Q: The target is a putative transcriptional regulator from Pseudomonadota.

Target sequence: MNKNIDNNAKPCPLATSLSILGDKWTLLIIRDLIQGKRRYGDFASSDENIPTNILANRLKRLLEHELIAKQAYQTRPTRYEYVLTESGCELLPSIQALAKWGNDHFDCKQPPKWFFGLTIKELKNKE

Starting minibinder sequence: SMKSEIRANFEAAKAVYEDKINRLGGRMIEVLGEDDKLYNKLAAEVNKLVAEFRKIEAAYNKAMAQ

Modelled complex:
């Protein structure tokens, strides 16, 4: 059997990525994480008004795919926040490219000045 | 000053709402797919808290702009 037939049955890399990331909310949550938001309430209060049930679902999906991790920010009682993993940080150039395309072609709210210059190394060094 | 007191009150309210929302949101993630009734109850409570805080935030922003 030709190996190309098996490869043609699989989704292409873009389709594969979209199966995880392919809605409005997931990429906006990742944007928020890149910008330093870490807690459920931070995401829930975003300008886009993400519905609560969707937010919980997307955070769980990001956890399951190990693009984010949870970590305790206090104990007794334990409270959790969410941070990008190394794998999640590697999405930064893709988010920047999509945002740049939008900004170049449409009238958009401007991101922080540092956003387009941020590197994966700098992002990975953040808590 | 009056604005300093308004800011302090706002920050105190913000801390209370954020803690509740963070706790309940975490519980939603934990029970998703395990307990639909609890999930929906938690989602309703979080929606209420978010809406209440947005009203408080709007009032604060208006007060600080004056």
């Amino acid at each position: 059997m030709n190996k190309n037939i098996d490869n043609n049955a699989k989704p292409c890399p873009l389709a594969t990525s979209l199966s995880i990331l392919g809605d409005k909310w997931t990429l906006l949550i990742i944007r928020d994480l890149i910008q330093g938001k870490r807690r459920y309430g931070d995401f829930a209060s975003s300008d886009e008004n993400i519905p609560t049930n969707i937010l919980a679902n997307r955070l769980k999906r990001l956890l399951e795919h190990e693009l984010i991790a949870k970590q305790a920010y206090q104990t007794r009682p334990t409270r959790y926040e969410y941070v990008l993993t190394e794998s999640g940080c590697e999405l930064l150039p893709s988010i920047q490219a999509l945002a740049k395309w939008g900004n170049d072609h449409f009238d958009c709210k401007q991101p922080p000045k540092w956003f387009f210059g941020l590197t994966i190394k700098e992002l990975k060094n953040k808590e | 000053s009056m604005k300093s007191e308004i800011r302090a009150n706002f920050e105190a309210a913000k801390a209370v709402y954020e803690d509740k929302i963070n706790r309940l949101g975490g519980r939603m993630i934990e029970v998703l797919g395990e307990d639909d009734k609890l999930y929906n109850k938690l989602a309703a409570e979080v929606n209420k808290l978010v809406a209440e805080f947005r009203k408080i935030e709007a009032a604060y922003n208006k007060a600080m702009a004056q």

A: Every structure and change in binding described here is a computed prediction, not a measurement.

Q: The first round is E30D, where the binder's Glu30, in helix 1, only grazes target Lys70. Would this be a stronger or a weaker candidate?

A: Neither; it is predicted to be equivalent. Asp30 also grazes Lys70, so shortening the acid probably changes little. The starting design remains the current lead.

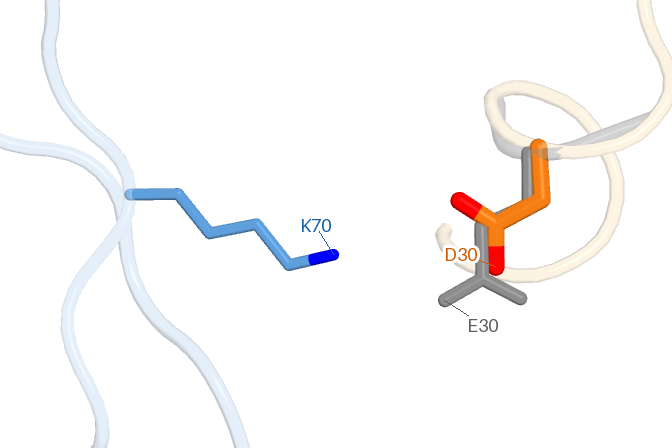
E30D beside target Lys70, with the old side chain gray, the new one orange and target residues blue. Each close-up shows one of several predicted models, with close polar atoms joined by dashes; some don't hold up in repeat predictions, and the text doesn't count them.

Q: Val46, in the binder's helix 2, rests against target Thr52. Is V46E tolerated without loss of affinity?

A: No, predicted affinity falls sharply. Glu46 touches target Thr52 and Tyr40 and hydrogen-bonds to the tyrosine, but that probably cannot repay squeezing a longer, charged group into a snug site.

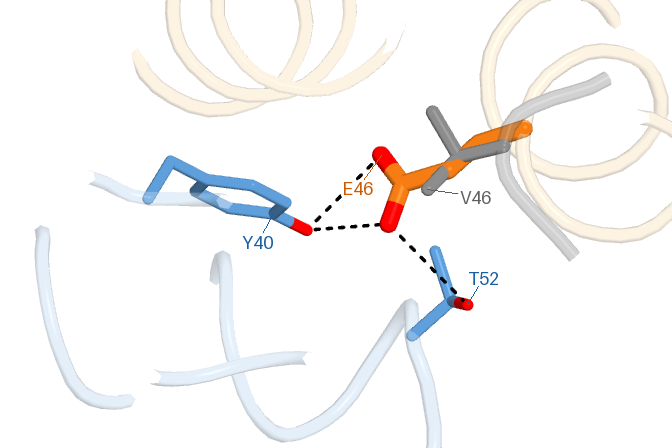
V46E with target Tyr40 and Thr52.

Q: Tyr39, in binder helix 2, lies against target Asn53 and Ala56 and hydrogen-bonds to the Asn53 backbone. Assess whether Y39E damages binding.

A: It doesn't; modelled binding is stable. Glu39 makes no lasting contact, while binder Leu32 picks up target Ala56. The ring appears dispensable, but the lead is unchanged.

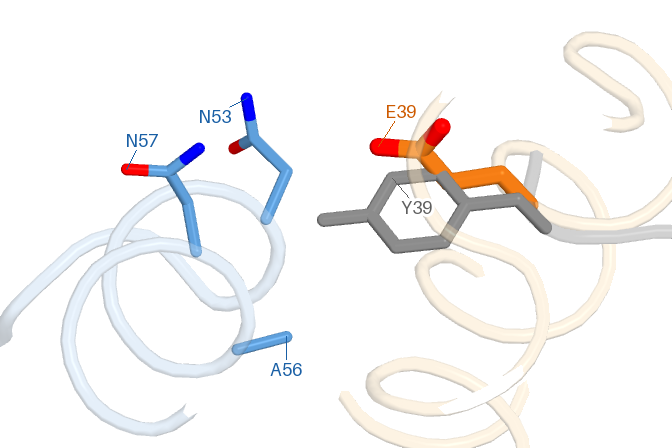
Y39E with target Asn53, Ala56 and Asn57.

Q: Binder Gly25, in helix 1, brushes target Tyr40. Binder Arg54, in helix 2, hydrogen-bonds to target Asn49 and the Ala44 backbone. Does G25I+R54K strengthen binding?

A: No, predicted binding gets far weaker, and no reliable bound arrangement emerges. Isoleucine may not fit, or lysine may miss arginine's hydrogen bonds; this round cannot separate the two.

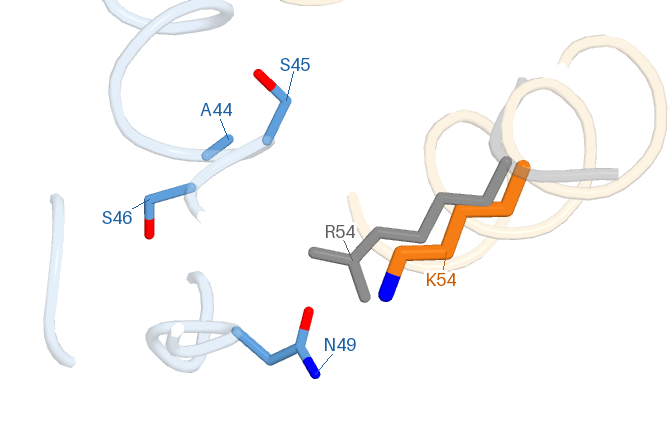
R54K, overlaid on the earlier design's pose, with target Ala44, Ser45, Ser46 and Asn49.

Q: Met28, in binder helix 1, contacts target Thr52 and Ala56. Is M28V expected to keep, gain or lose binding?

A: It is expected to lose binding. Val28 retains only Ala56. Binder Asn22 also loses its bond to the target's Tyr40 backbone, and binder Tyr39 leaves Ala56. A branched side chain probably lacks methionine's flexible reach.

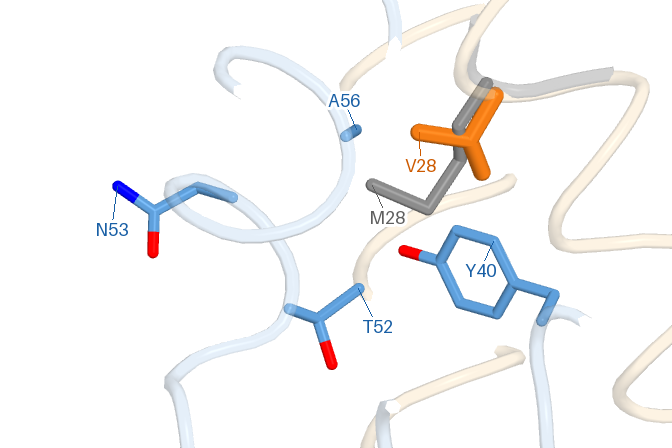
M28V with target Tyr40, Thr52, Asn53 and Ala56.

Q: G25N+R54H again replaces the glycine near target Tyr40 and the arginine bonded to target Ala44 and Asn49. True or false: it would impair recognition?

A: True, predicted recognition is severely impaired, with no convincing placement of the binder. Asparagine may crowd the target and histidine may fall short of it, though neither effect is isolated.

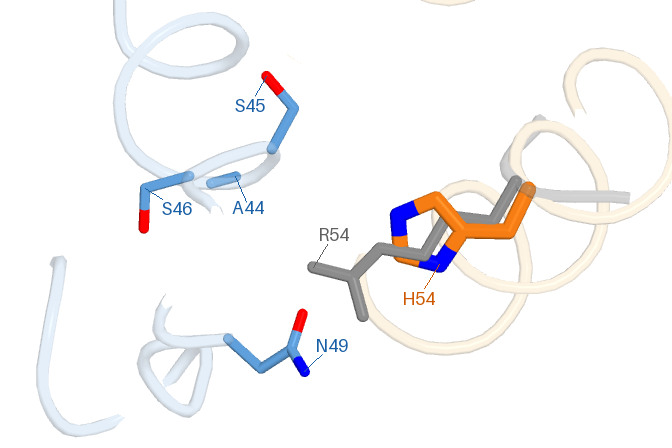
R54H, overlaid on the earlier design's pose, with target Ala44, Ser45, Ser46 and Asn49.

Q: Y39R replaces the binder tyrosine lying on target Asn53 and Ala56. Is that a stronger or a weaker candidate?

A: Neither, by prediction, so the lead stays. Arg39 hydrogen-bonds to Asn53, which binder Met28 now touches too. With either charge accepted, position 39 looks permissive.

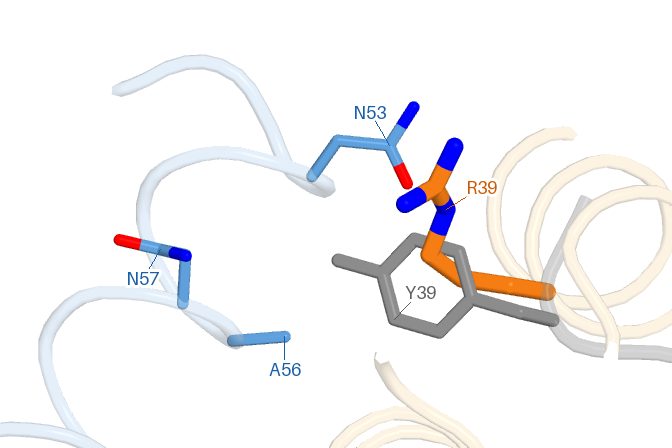
Y39R with target Asn53, Ala56 and Asn57.

Q: Asn22, in binder helix 1, hydrogen-bonds to the backbone of target Tyr40 and Gly41. Is N22S tolerated without loss of affinity?

A: Yes, predicted affinity even improves, and this becomes the current lead. Ser22 keeps those bonds, while binder Glu18 gains contact with target Gly41 and a salt bridge to target Arg39. Binder Ile29 loses target Tyr82, and binder Tyr39 loosens against target Asn53. The shorter serine may let this part of the helix settle closer.

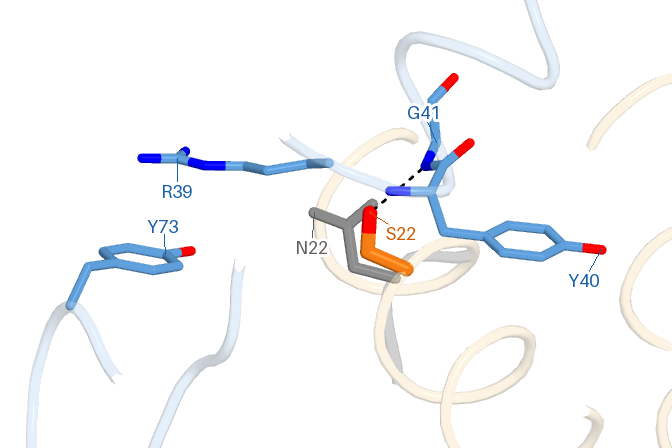
N22S with target Arg39, Tyr40, Gly41 and Tyr73.

Q: In binder helix 1, Asp19 forms a salt bridge with target Arg79, and Met28 meets target Thr52 and Ala56. Assess whether D19E+M28Q damages binding.

A: It does; computed binding suffers badly. Glu19 preserves the bridge, and Gln28 touches Ala56 while hydrogen-bonding to target Tyr40 and the Thr52 backbone. Burying a polar amide may cost more than those bonds return, though Glu19 could share the blame.

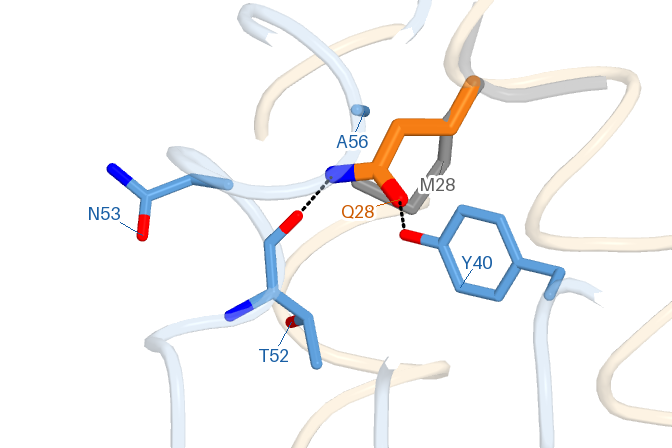
M28Q with target Tyr40, Thr52, Asn53 and Ala56.

Q: A15E+M28I changes that same methionine and a helix 1 alanine with no stable target contact. Does it strengthen binding?

A: No, predicted binding gets weaker. Glu15 gains a salt bridge to target Arg39, but Ile28 only skims target Tyr40, Thr52 and Ala56. Poorer packing is a plausible cause, as with valine, although the mutations come together.

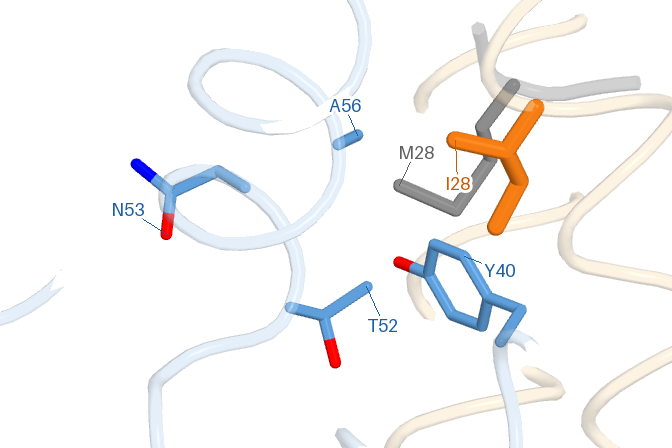
M28I with target Tyr40, Thr52, Asn53 and Ala56.

Q: In binder helix 1, Arg23 sits near the like-charged target Arg79, and Ile29 nestles among target Tyr40, Ala56, Leu59 and Lys60. Should R23Y+I29V keep, gain or lose binding?

A: It is predicted to gain, and both mutations join the current lead. Tyr23 lies against target Pro77 and Arg79, while Val29 keeps isoleucine's partners. Binder Glu18 trades target Arg39 for Ser45. Replacing repulsion with aromatic packing may explain the gain, but neither mutation can be credited alone.

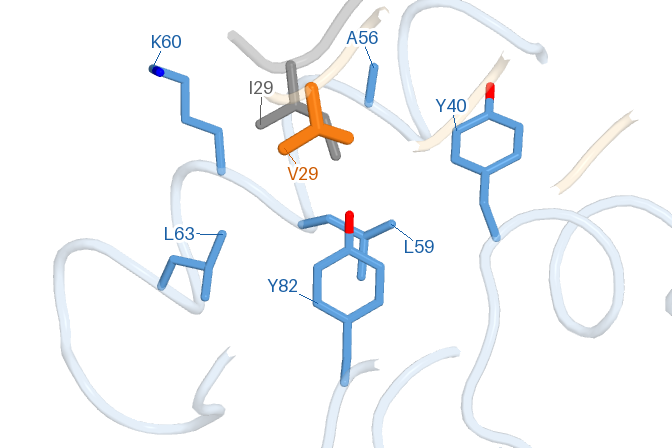
I29V with target Tyr40, Ala56, Leu59 and Lys60.

Q: V46L enlarges the binder valine touching target Thr52. True or false: it would impair recognition?

A: True, modelled recognition is impaired. Leu46 reaches target Tyr40 as well, but binder Met28 loses Thr52, and binder Glu18 loses packing against target Gly41 and Ser45. Even uncharged bulk here seems to displace other contacts.

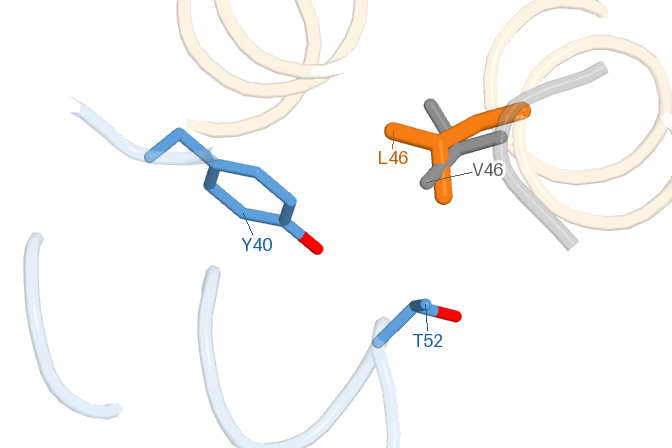
V46L with target Tyr40 and Thr52.

Q: In binder helix 1, Ile21 contacts target Tyr40 and Gly41, and Ser22 hydrogen-bonds to the Gly41 backbone. Would I21Y+S22D be stronger or weaker?

A: Far weaker, the prediction suggests. Those contacts survive, with Tyr21 adding target Ala44 and Asp22 adding target Arg39, so the new side chains' contacts don't explain the drop. Binder Glu18 does lose its Gly41 contact and its bond to target Ser45, perhaps through crowding.

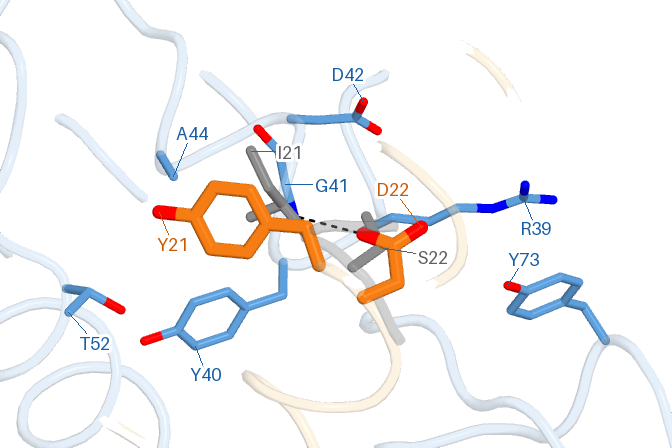
I21Y+S22D with target Arg39, Tyr40, Gly41, Asp42 and Ala44.

Q: G25L changes only the binder glycine that brushes target Tyr40. Is it tolerated without loss of affinity?

A: No, predicted affinity drops steeply, and no dependable complex is found. Replacing Gly25 is enough by itself, probably because the helix passes too close to the target to fit such a side chain.

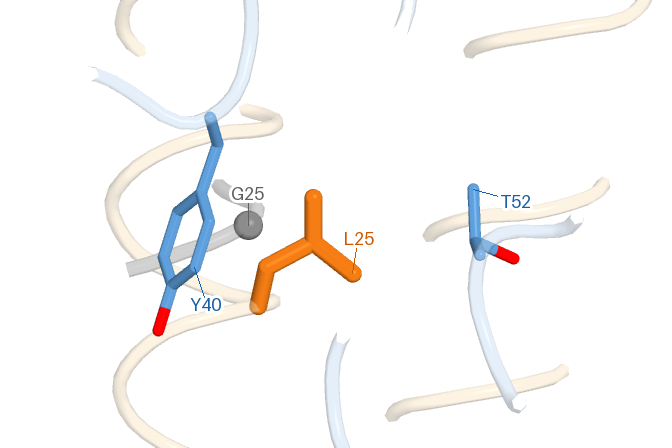
G25L with target Tyr40 and Thr52.

Q: In the current lead, Glu30 touches target Tyr80 and forms a salt bridge with target Lys70. Assess whether E30T damages binding.

A: It doesn't; predicted binding holds steady, and the lead keeps Glu30. Thr30 merely grazes Lys70, suggesting the bridge is worth little, as is common for charge pairs exposed to water.

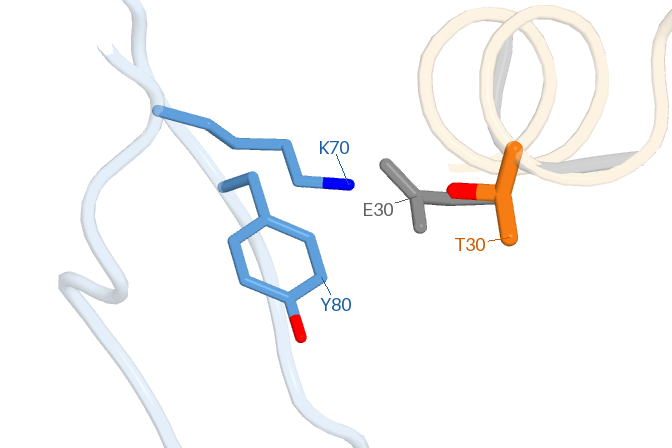
E30T with target Lys70 and Tyr80.

Q: Glu18, in binder helix 1, touches target Gly41 and hydrogen-bonds to target Ser45, with target Asp42 nearby. Does E18L strengthen binding?

A: Yes, predicted binding strengthens, making this the current lead. Leu18 rests on Gly41 and Ser45. Removing the repulsion with Asp42 probably outweighs the lost hydrogen bond. Binder Phe53 also leaves Ser45, and binder Glu57 no longer sits near the like-charged target Asp47.

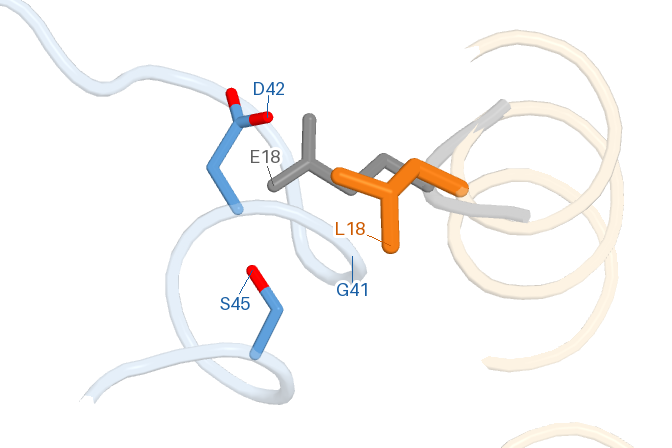
E18L with target Gly41, Asp42 and Ser45.

Q: Binder Asp19 holds target Arg79 through a salt bridge and a backbone hydrogen bond, while binder Gly25 skims target Tyr40. True or false: D19W+G25W would impair recognition?

A: True, and severely so in the prediction, which yields no trustworthy binding geometry. Tryptophan cannot form the salt bridge, but given G25L, bulk at position 25 could well suffice.

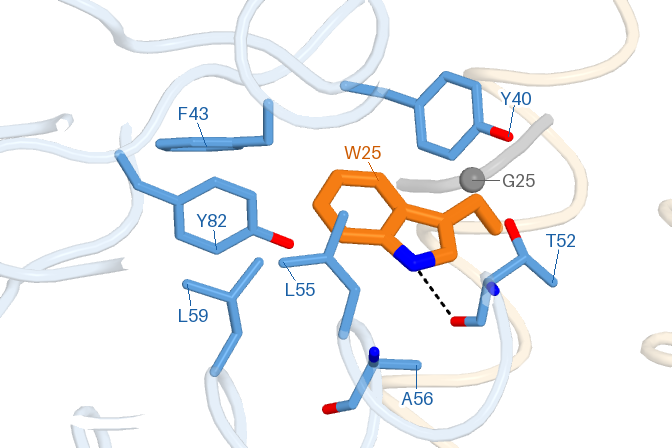
G25W with target Tyr40, Phe43, Thr52, Leu55, Ala56, Leu59 and Tyr82.

Q: Which design ranks best overall?

A: The one carrying E18L+N22S+R23Y+I29V. It is predicted to bind far better than the start, with a confidently modelled interface.

Final sequence: SMKSEIRANFEAAKAVYLDKISYLGGRMVEVLGEDDKLYNKLAAEVNKLVAEFRKIEAAYNKAMAQ

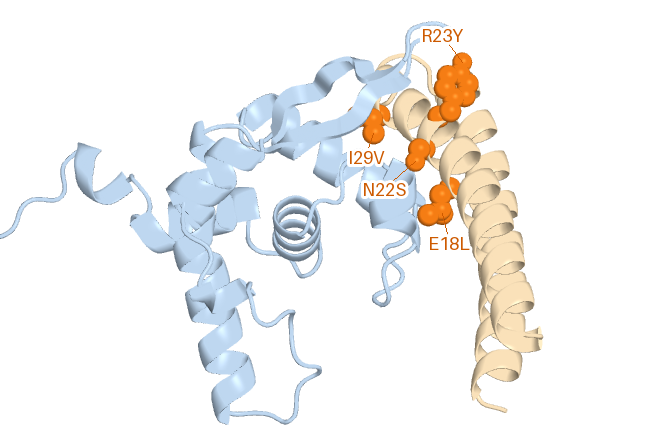
The whole final complex, with the target pale blue, the binder pale orange and side chains that differ from the start as orange spheres.

Q: What does this target want from a binder?

A: The predictions favor a close-fitting helix 1, with glycine at 25 beside target Tyr40 and a small serine at 22 bonding to the target's Gly41 backbone. Nonpolar binder residues surround them: Leu18 and Ile21 by target Gly41, flexible Met28 across target Thr52 and Ala56, and Val29 and the loop's Leu32 by target Lys60. Target Arg79 is met by the binder's acidic Asp19 and aromatic Tyr23.

On helix 2, they favor compact Val46 against target Thr52. Binder Asn47 hydrogen-bonds to that threonine, and binder Arg54 to target Asn49 and the backbone from Ala44 to Ser46, though neither is varied alone. Binder positions 30 and 39 accept the polar alternatives tried.

The predictions disfavor replacing Gly25, enlarging Val46, and putting branched or probably polar residues at 28. They also suggest avoiding like charges near target Asp42 and Arg79. An added hydrogen bond or salt bridge does not appear to make up for a poorer fit.